# Side-chain requirements of a nanobody against a VRR-NUC domain

A protein surface that mixes nonpolar side chains with charged and hydrogen-bonding groups poses a double problem: a binder must cover the former closely while compensating the latter for the water they lose. The site considered here, formed by helices, strands and loops of a VRR-NUC domain-containing protein from Alteromonadales, is such a surface. Every structure and binding outcome described below is computed rather than measured.

Target sequence: MASQLEDQHQIALIDWSHRQKLPTSPTVKKGAFVSDYLFHIPNGGKRGKLEAVRFKRMGVKAGVSDLFLPVPLHSFSGLWVELKAPFIDSKDKNYPSKDQREWLDKMSVAGFAVAVCYGWLEAKDIICNYLVGKA

Starting nanobody: QVQLVESGGGLVQAGGSLRLSCAASGSIYRINEMGWYRQAPGKQRELVAAITDEGSTNYADSVKGRFTISRDNAKNTVYLQMNSLKPGDTAVYYCNLQGQYLGRKKTYWGQGTQVTVSS

Predicted complex (target, then binder):
């Protein structure tokens, strides 16, 4: 699923999140960083057939986004981020799948902020915009 | 931010064809509708064709039967096939996107591409 480049960008985003403070709110510990709440949903990876069936029976869902920030801010219940590798040539762009789009639509209707980001710098900007309420 | 990249405009003889495309890029989660508007010198910008994320289309009467809009949702790209072009189709064609950013409605416009139909 994720390319090596995509993984490198996700790691870079997580590294950055250790240095980004969250705004003070009733639901967030004073002095908390984005990394204290931002987490990865490991919904992919190679599995044997029996293990894949077991995970599906345990509630794994196709299309769930790579990252979730469970911090309610600015009338949103949290932020879902689908992270894709950056591209130079538009023919190389890794568009979100139908399942990924459907998950994000469902989350948006449910009151979450949602985003698809290409590269960690774009994801950083989106998270920062979410934190300050610039939407 | 979201950027719309238009291509396919140019000079064509009456009766000819052109295919416009517009690709959306940036941190946009959902595109509810994409379409094309046009503006000739001294005239108001007018709808040419639009297509929703569900595939419903809407055409200006002046282009119905000659123009066809289509959409590639996976690529966030809209196409306008313009056949049987007339000098009156000469205008700057603007891509329009109505979508959502962080779950809030936003409208975006392209820079425009010139279509010139010579007689």
């Amino acid at each position: 699923m994720a390319s090596q480049l995509e993984d490198q960008h996700q790691i870079a985003l997580i590294d950055w999140s250790h240095r980004q403070k969250l705004p003070t709110s009733p639901t967030v510990k004073k002095g908390a960083f984005v990394s204290d709440y931002l987490f990865h949903i490991p919904n992919g990876g190679k599995r044997g057939k029996l293990e894949a069936v077991r995970f599906k029976r345990m509630g794994v869902k196709a299309g769930v986004s790579d990252l979730f920030l469970p911090v309610p801010l600015h009338s949103f219940s949290g932020l879902w981020v689908e992270l894709k590798a950056p591209f130079i040539d538009s023919k190389d762009k890794n568009y979100p799948s139908k399942d990924q789009r459907e998950w994000l639509d469902k989350m948006s209707v449910a009151g979450f902020a949602v985003a698809v980001c290409y590269g960690w710098l774009e994801a950083k900007d989106i998270i920062c915009n979410y934190l300050v309420g610039k939407a | 931010q979201v950027q719309l990249v238009e291509s396919g405009g140019g000079l064509v003889q009456a009766g000819g064809s052109l295919r416009l495309s517009c690709a959306a890029s940036g941190s946009i989660y959902r595109i509810n509708e994409m379409g094309w508007y046009r503006q000739a010198p001294g005239k108001q910008r007018e709808l040419v064709a639009a297509i929703t994320d569900e595939g419903s289309t809407n055409y200006a009467d002046s282009v119905k039967g000659r123009f066809t809009i289509s959409r590639d949702n996976a690529k966030n790209t809209v196409y306008l096939q313009m056949n049987s072009l007339k000098p009156g189709d000469t205008a700057v064609y603007y891509c329009n996107l109505q979508g959502q950013y962080l779950g809030r409605k936003k409208t975006y416009w392209g820079q425009g591409t010139q279509v010139t139909v010579s007689s």

Residues are numbered sequentially along each chain, without an antibody numbering scheme. Each candidate is built on, and compared with, the current lead, initially the starting nanobody, which has no reliably modelled binding mode.

## Y to H at position 29

Mutating Y to H at position 29, in CDR1, decreases predicted affinity. Histidine offers a smaller, more polar ring, but neither design docks convincingly, so no particular contact can be blamed. The starting nanobody remains the lead.

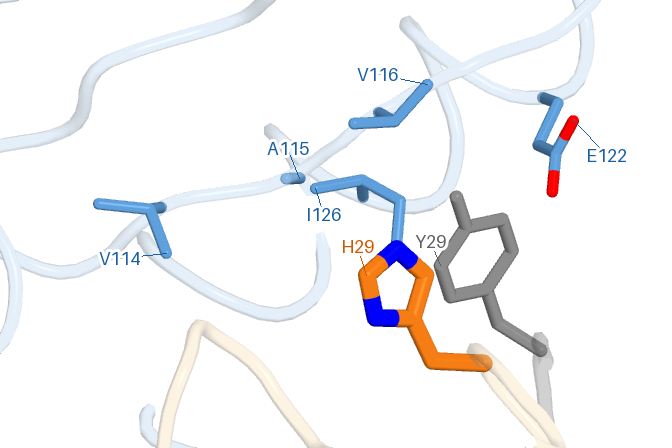
Y to H at position 29, with the old binder overlaid on the new pose, showing the old side chain in gray, the new in orange, and target V114, A115, V116, E122 and I126 in blue. These views use one predicted model apiece and draw its polar contacts as dashes; some don't hold up in repeat predictions, and the text doesn't count them.

## Y to G at position 101

Predicted affinity decreases with Y to G at position 101, in CDR3. Glycine removes the side chain and loosens the backbone, although without a dependable pose the cause stays open. The mutation is dropped.

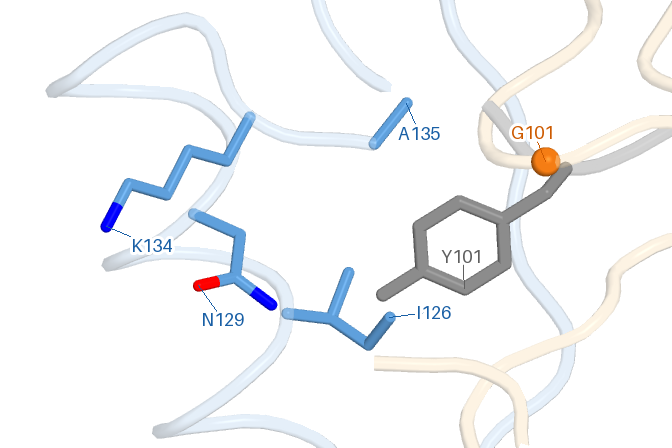
Y to G at position 101, with target I126, N129, K134 and A135.

## S to K at position 27 and R to Y at position 30

This candidate pairs S to K at position 27 with R to Y at position 30, and predicted affinity decreases. Together they relocate a positive charge within CDR1 and add bulk. The binding mode remains uncertain, their effects cannot be separated, and neither is kept.

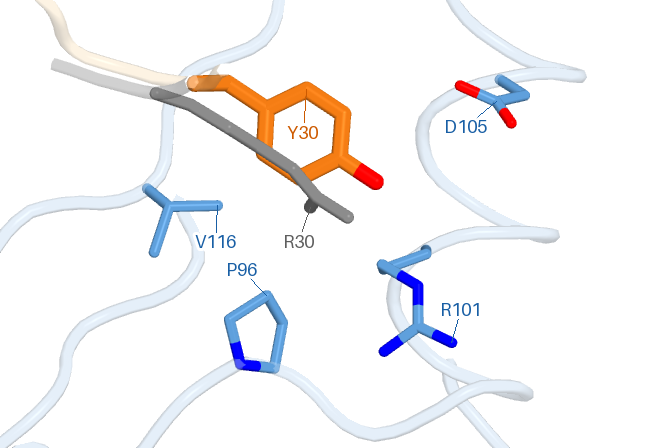
R to Y at position 30, with the old binder overlaid on the new pose, near target P96, R101, D105 and V116.

## Y to K at position 29

With Y to K at position 29, predicted affinity decreases. A flexible cation replaces the aromatic ring, but there is again no trustworthy interface to explain the result. Tyrosine stays.

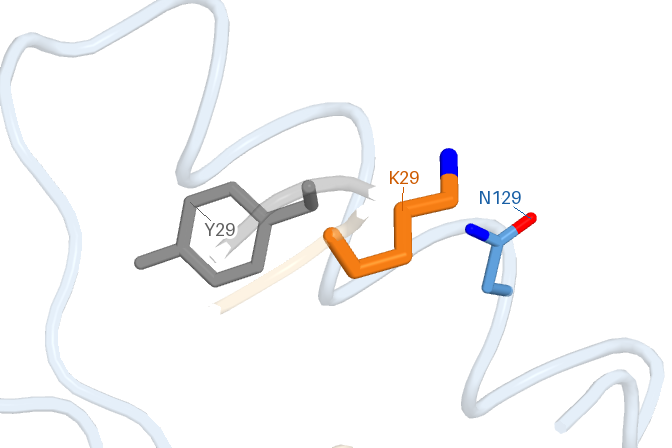
Y to K at position 29, with the old binder overlaid on the new pose, near target N129.

## L to W at position 102

Mutating L to W at position 102, in CDR3, increases predicted affinity, and this candidate becomes the current lead. A defined binding mode now emerges. The indole lies against target F76, A113, N129, Y130 and G133 through A135, while the residue's backbone hydrogen-bonds to that of target V114, on a strand. A broad, rigid ring plausibly anchors the loop on this largely nonpolar patch better than leucine can.

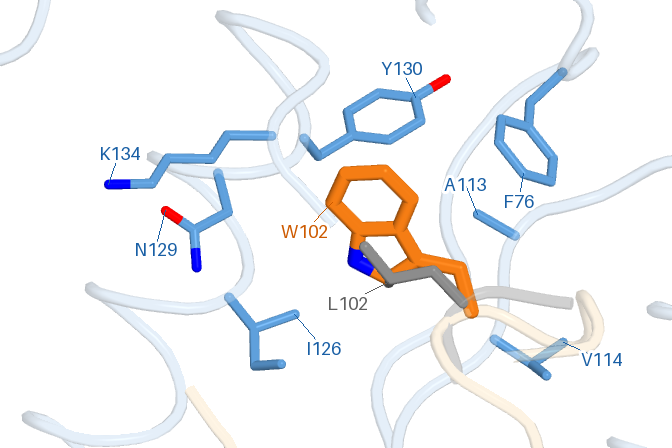
L to W at position 102, with target F76, A113, V114, I126, N129, Y130 and K134.

## R to Y at position 30

Introduced alone, R to Y at position 30 decreases predicted affinity sharply. In the current lead, binder R30 forms a salt bridge with D105 on a target helix. Neutral tyrosine cannot reproduce that pairing, which probably explains why the candidate no longer settles into a clear pose. Arginine is retained.

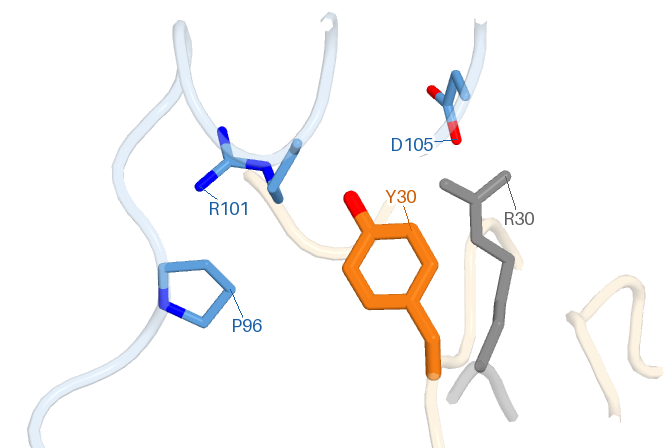
R to Y at position 30, with target P96, R101 and D105.

## Y to G at position 29 and Y to R at position 101

A large decrease in predicted affinity follows Y to G at position 29 combined with Y to R at position 101. In the lead, binder Y29 covers target L104, V114, A115 and V116 and hydrogen-bonds to D105. Binder Y101 rests on target I126 and A135 and hydrogen-bonds to N129. Each tyrosine thus serves both nonpolar and polar partners. The candidate has no reliable pose and is discarded, though the loss cannot be apportioned between its mutations.

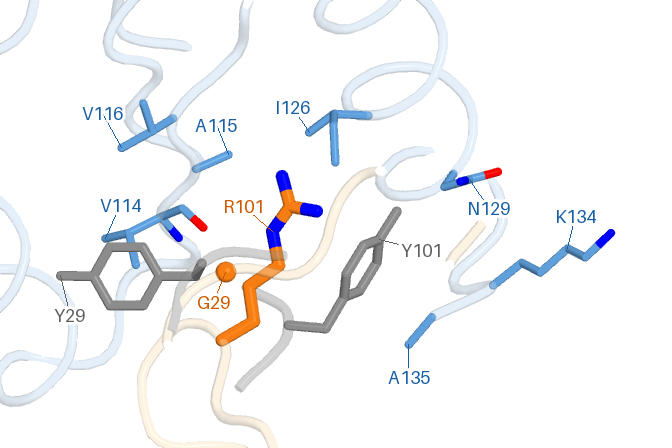
Y to G at position 29 and Y to R at position 101, with the variant overlaid on the earlier pose, near target V114, V116, I126, N129 and A135.

## Y to F at position 101

The mutation Y to F at position 101 decreases predicted affinity steeply. Phenylalanine keeps the ring that meets target I126 and A135, yet the model can no longer place the binder with confidence. Since only the hydroxyl is removed, the hydrogen bond to target N129 appears important. The lead is unchanged.

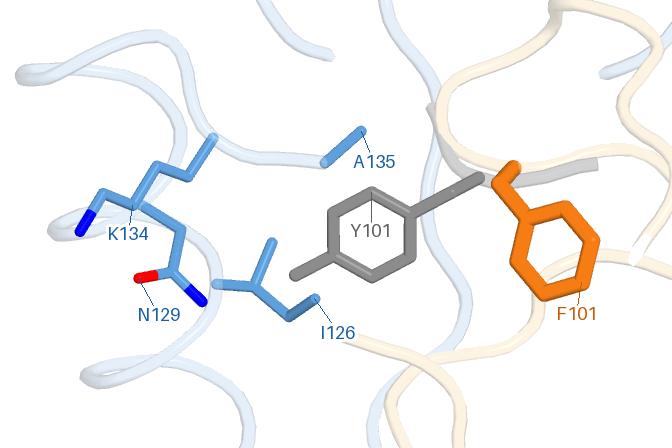
Y to F at position 101, with target I126, N129, K134 and A135.

## T to N at position 52

Predicted affinity increases with T to N at position 52, in CDR2, and the mutation is carried forward. Neither residue touches the target consistently, so the contacts do not explain the gain. An indirect effect on loop shape is possible.

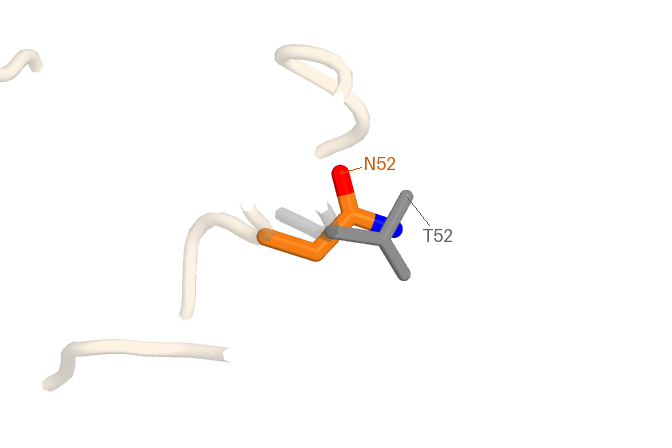
T to N at position 52, with no target residue near enough to draw.

## W to F at position 102

Mutating W to F at position 102 increases predicted affinity, giving a new lead. Phenylalanine preserves the backbone hydrogen bond to target V114 and the packing against F76, A113, N129 and Y130. It gives up target G133 through A135 and instead reaches L79 and I126. The smaller, wholly nonpolar ring seems to fit more snugly among these hydrophobic side chains, while keeping the flat face that leucine lacks.

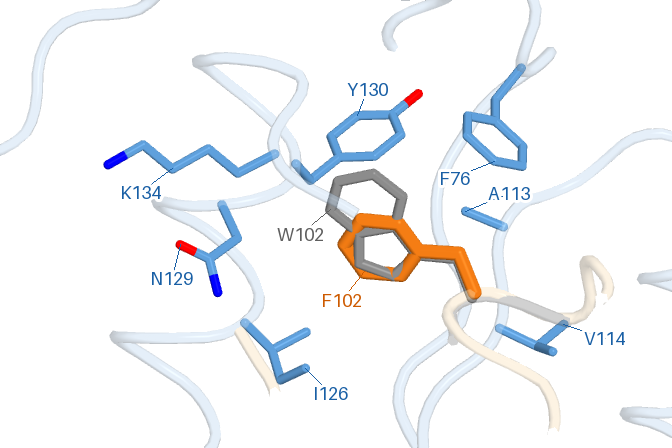
W to F at position 102, with target F76, A113, V114, I126, N129, Y130 and K134.

## K to R at position 106

Predicted affinity is essentially unchanged by K to R at position 106, in CDR3. Lysine lies against target A135, the C-terminal residue, and hydrogen-bonds to its backbone, whereas arginine only grazes it. The conserved charge may suffice, or this contact may matter little. The lead keeps lysine.

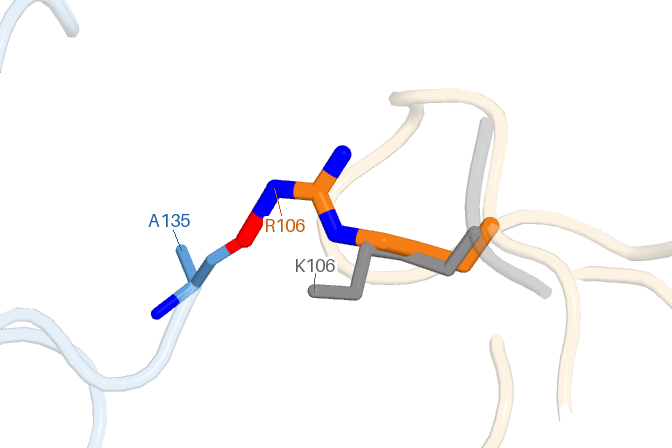
K to R at position 106, with target A135.

## S to G at position 27 and Q to R at position 98

Together, S to G at position 27 and Q to R at position 98 increase predicted affinity, and both enter the lead. Binder S27 hydrogen-bonds to the backbone of target V116 and sits against E122 and I126, while glycine merely brushes the latter pair. Position 98, in CDR3, has no persistent target contact as either residue. The contacts therefore do not account for the gain. Glycine may relax CDR1, or arginine may act indirectly, but neither can be credited alone.

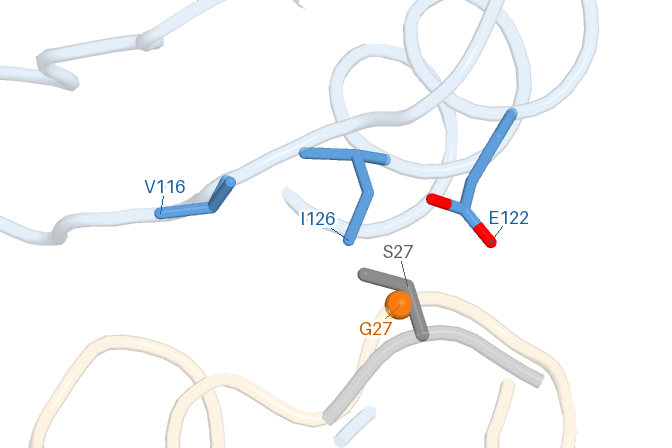
S to G at position 27, with target V116, E122 and I126.

## Y to H at position 101 and G to Y at position 103

Combining Y to H at position 101 with G to Y at position 103 greatly decreases predicted affinity. In the lead, the backbone of binder G103 hydrogen-bonds to target S108, a close approach that a bulky ring might obstruct. The candidate also lacks the tyrosine that bonds to target N129. No convincing pose survives, either mutation could be responsible, and both are set aside.

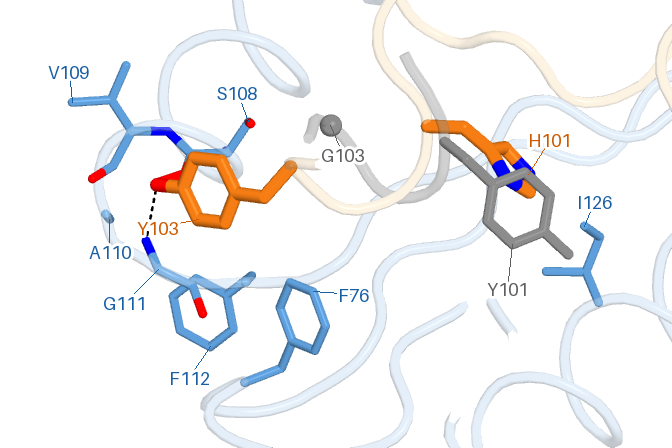
Y to H at position 101 and G to Y at position 103, with target F76, S108, V109, F112 and I126.

## Y to H at position 101

On its own, Y to H at position 101 decreases predicted affinity substantially. Histidine still touches target A135, but loses I126 and N129 and hydrogen-bonds to the backbone of K134 instead. Elsewhere, binder F102 gains contact with target A135, and binder Y29 loses target A115. The shorter side chain apparently cannot reach tyrosine's partners, so polarity alone is no substitute. This mutation could also account for much of the preceding candidate's loss. It is not kept.

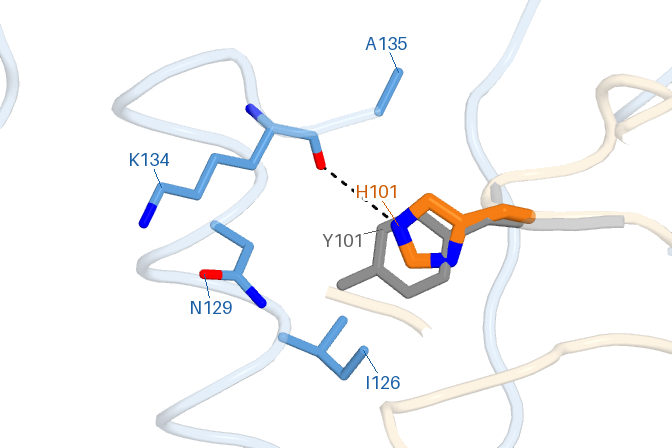
Y to H at position 101, with target I126, N129, K134 and A135.

## G to F at position 27

For G to F at position 27, the decrease in predicted affinity is large. Glycine makes only glancing contact with target E122 and I126, and with phenylalanine the binding mode becomes uncertain. The ring may crowd this helix or disturb CDR1. Glycine stays.

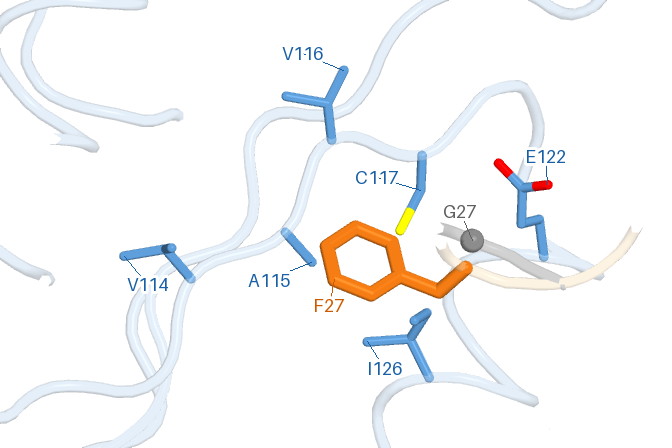
G to F at position 27, with the variant overlaid on the earlier pose, near target V116, C117, E122 and I126.

## The resulting design

The best design carries G27, N52, R98 and F102. Its predicted affinity is far higher than that of the starting nanobody, although the modelled interface is only moderately confident.

Final sequence: QVQLVESGGGLVQAGGSLRLSCAASGGIYRINEMGWYRQAPGKQRELVAAINDEGSTNYADSVKGRFTISRDNAKNTVYLQMNSLKPGDTAVYYCNLRGQYFGRKKTYWGQGTQVTVSS

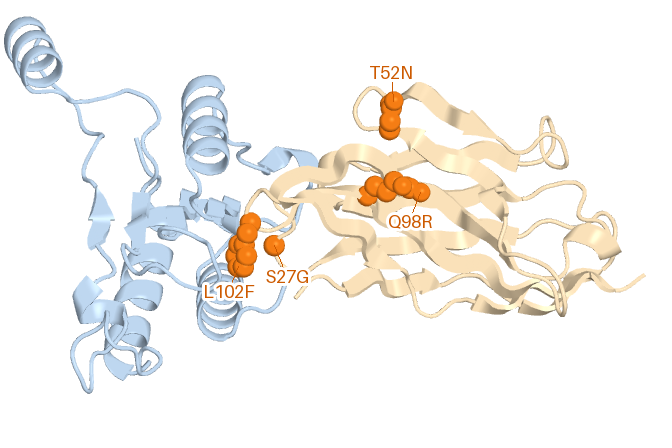
The final complex, with the target pale blue, the binder pale orange, and side chains that differ from the start as orange spheres.

## What the target asks of a binder

The predictions favor an interface carried by CDR3 and CDR1. Binder position 102 suits an aromatic ring, preferably phenylalanine, among target F76, L79, I126 and Y130, with its backbone bonded to V114. Position 101 calls for tyrosine, which combines packing on target I126 with a hydrogen bond to N129. In CDR1, Y29 covers the target strand from V114 to V116, and both it and the positively charged R30 engage target D105, even though R30 lies near the like charge of target R101.

Other modelled contacts are less well tested. Binder G103 bonds to target S108, binder R104 meets target S75 and F76, and binder K106 and Y108 rest on target A135. Framework A74 touches target S90 and bonds through its backbone to K93 and Y95.

The predictions argue against replacing either tyrosine at 29 or 101, even conservatively, against trading the charge at 30 for a neutral ring, and against bulk at 27. Bulk at 103 is suspect but never tested alone. N52 is favored, as is the pairing of G27 with R98, for reasons the contacts do not reveal.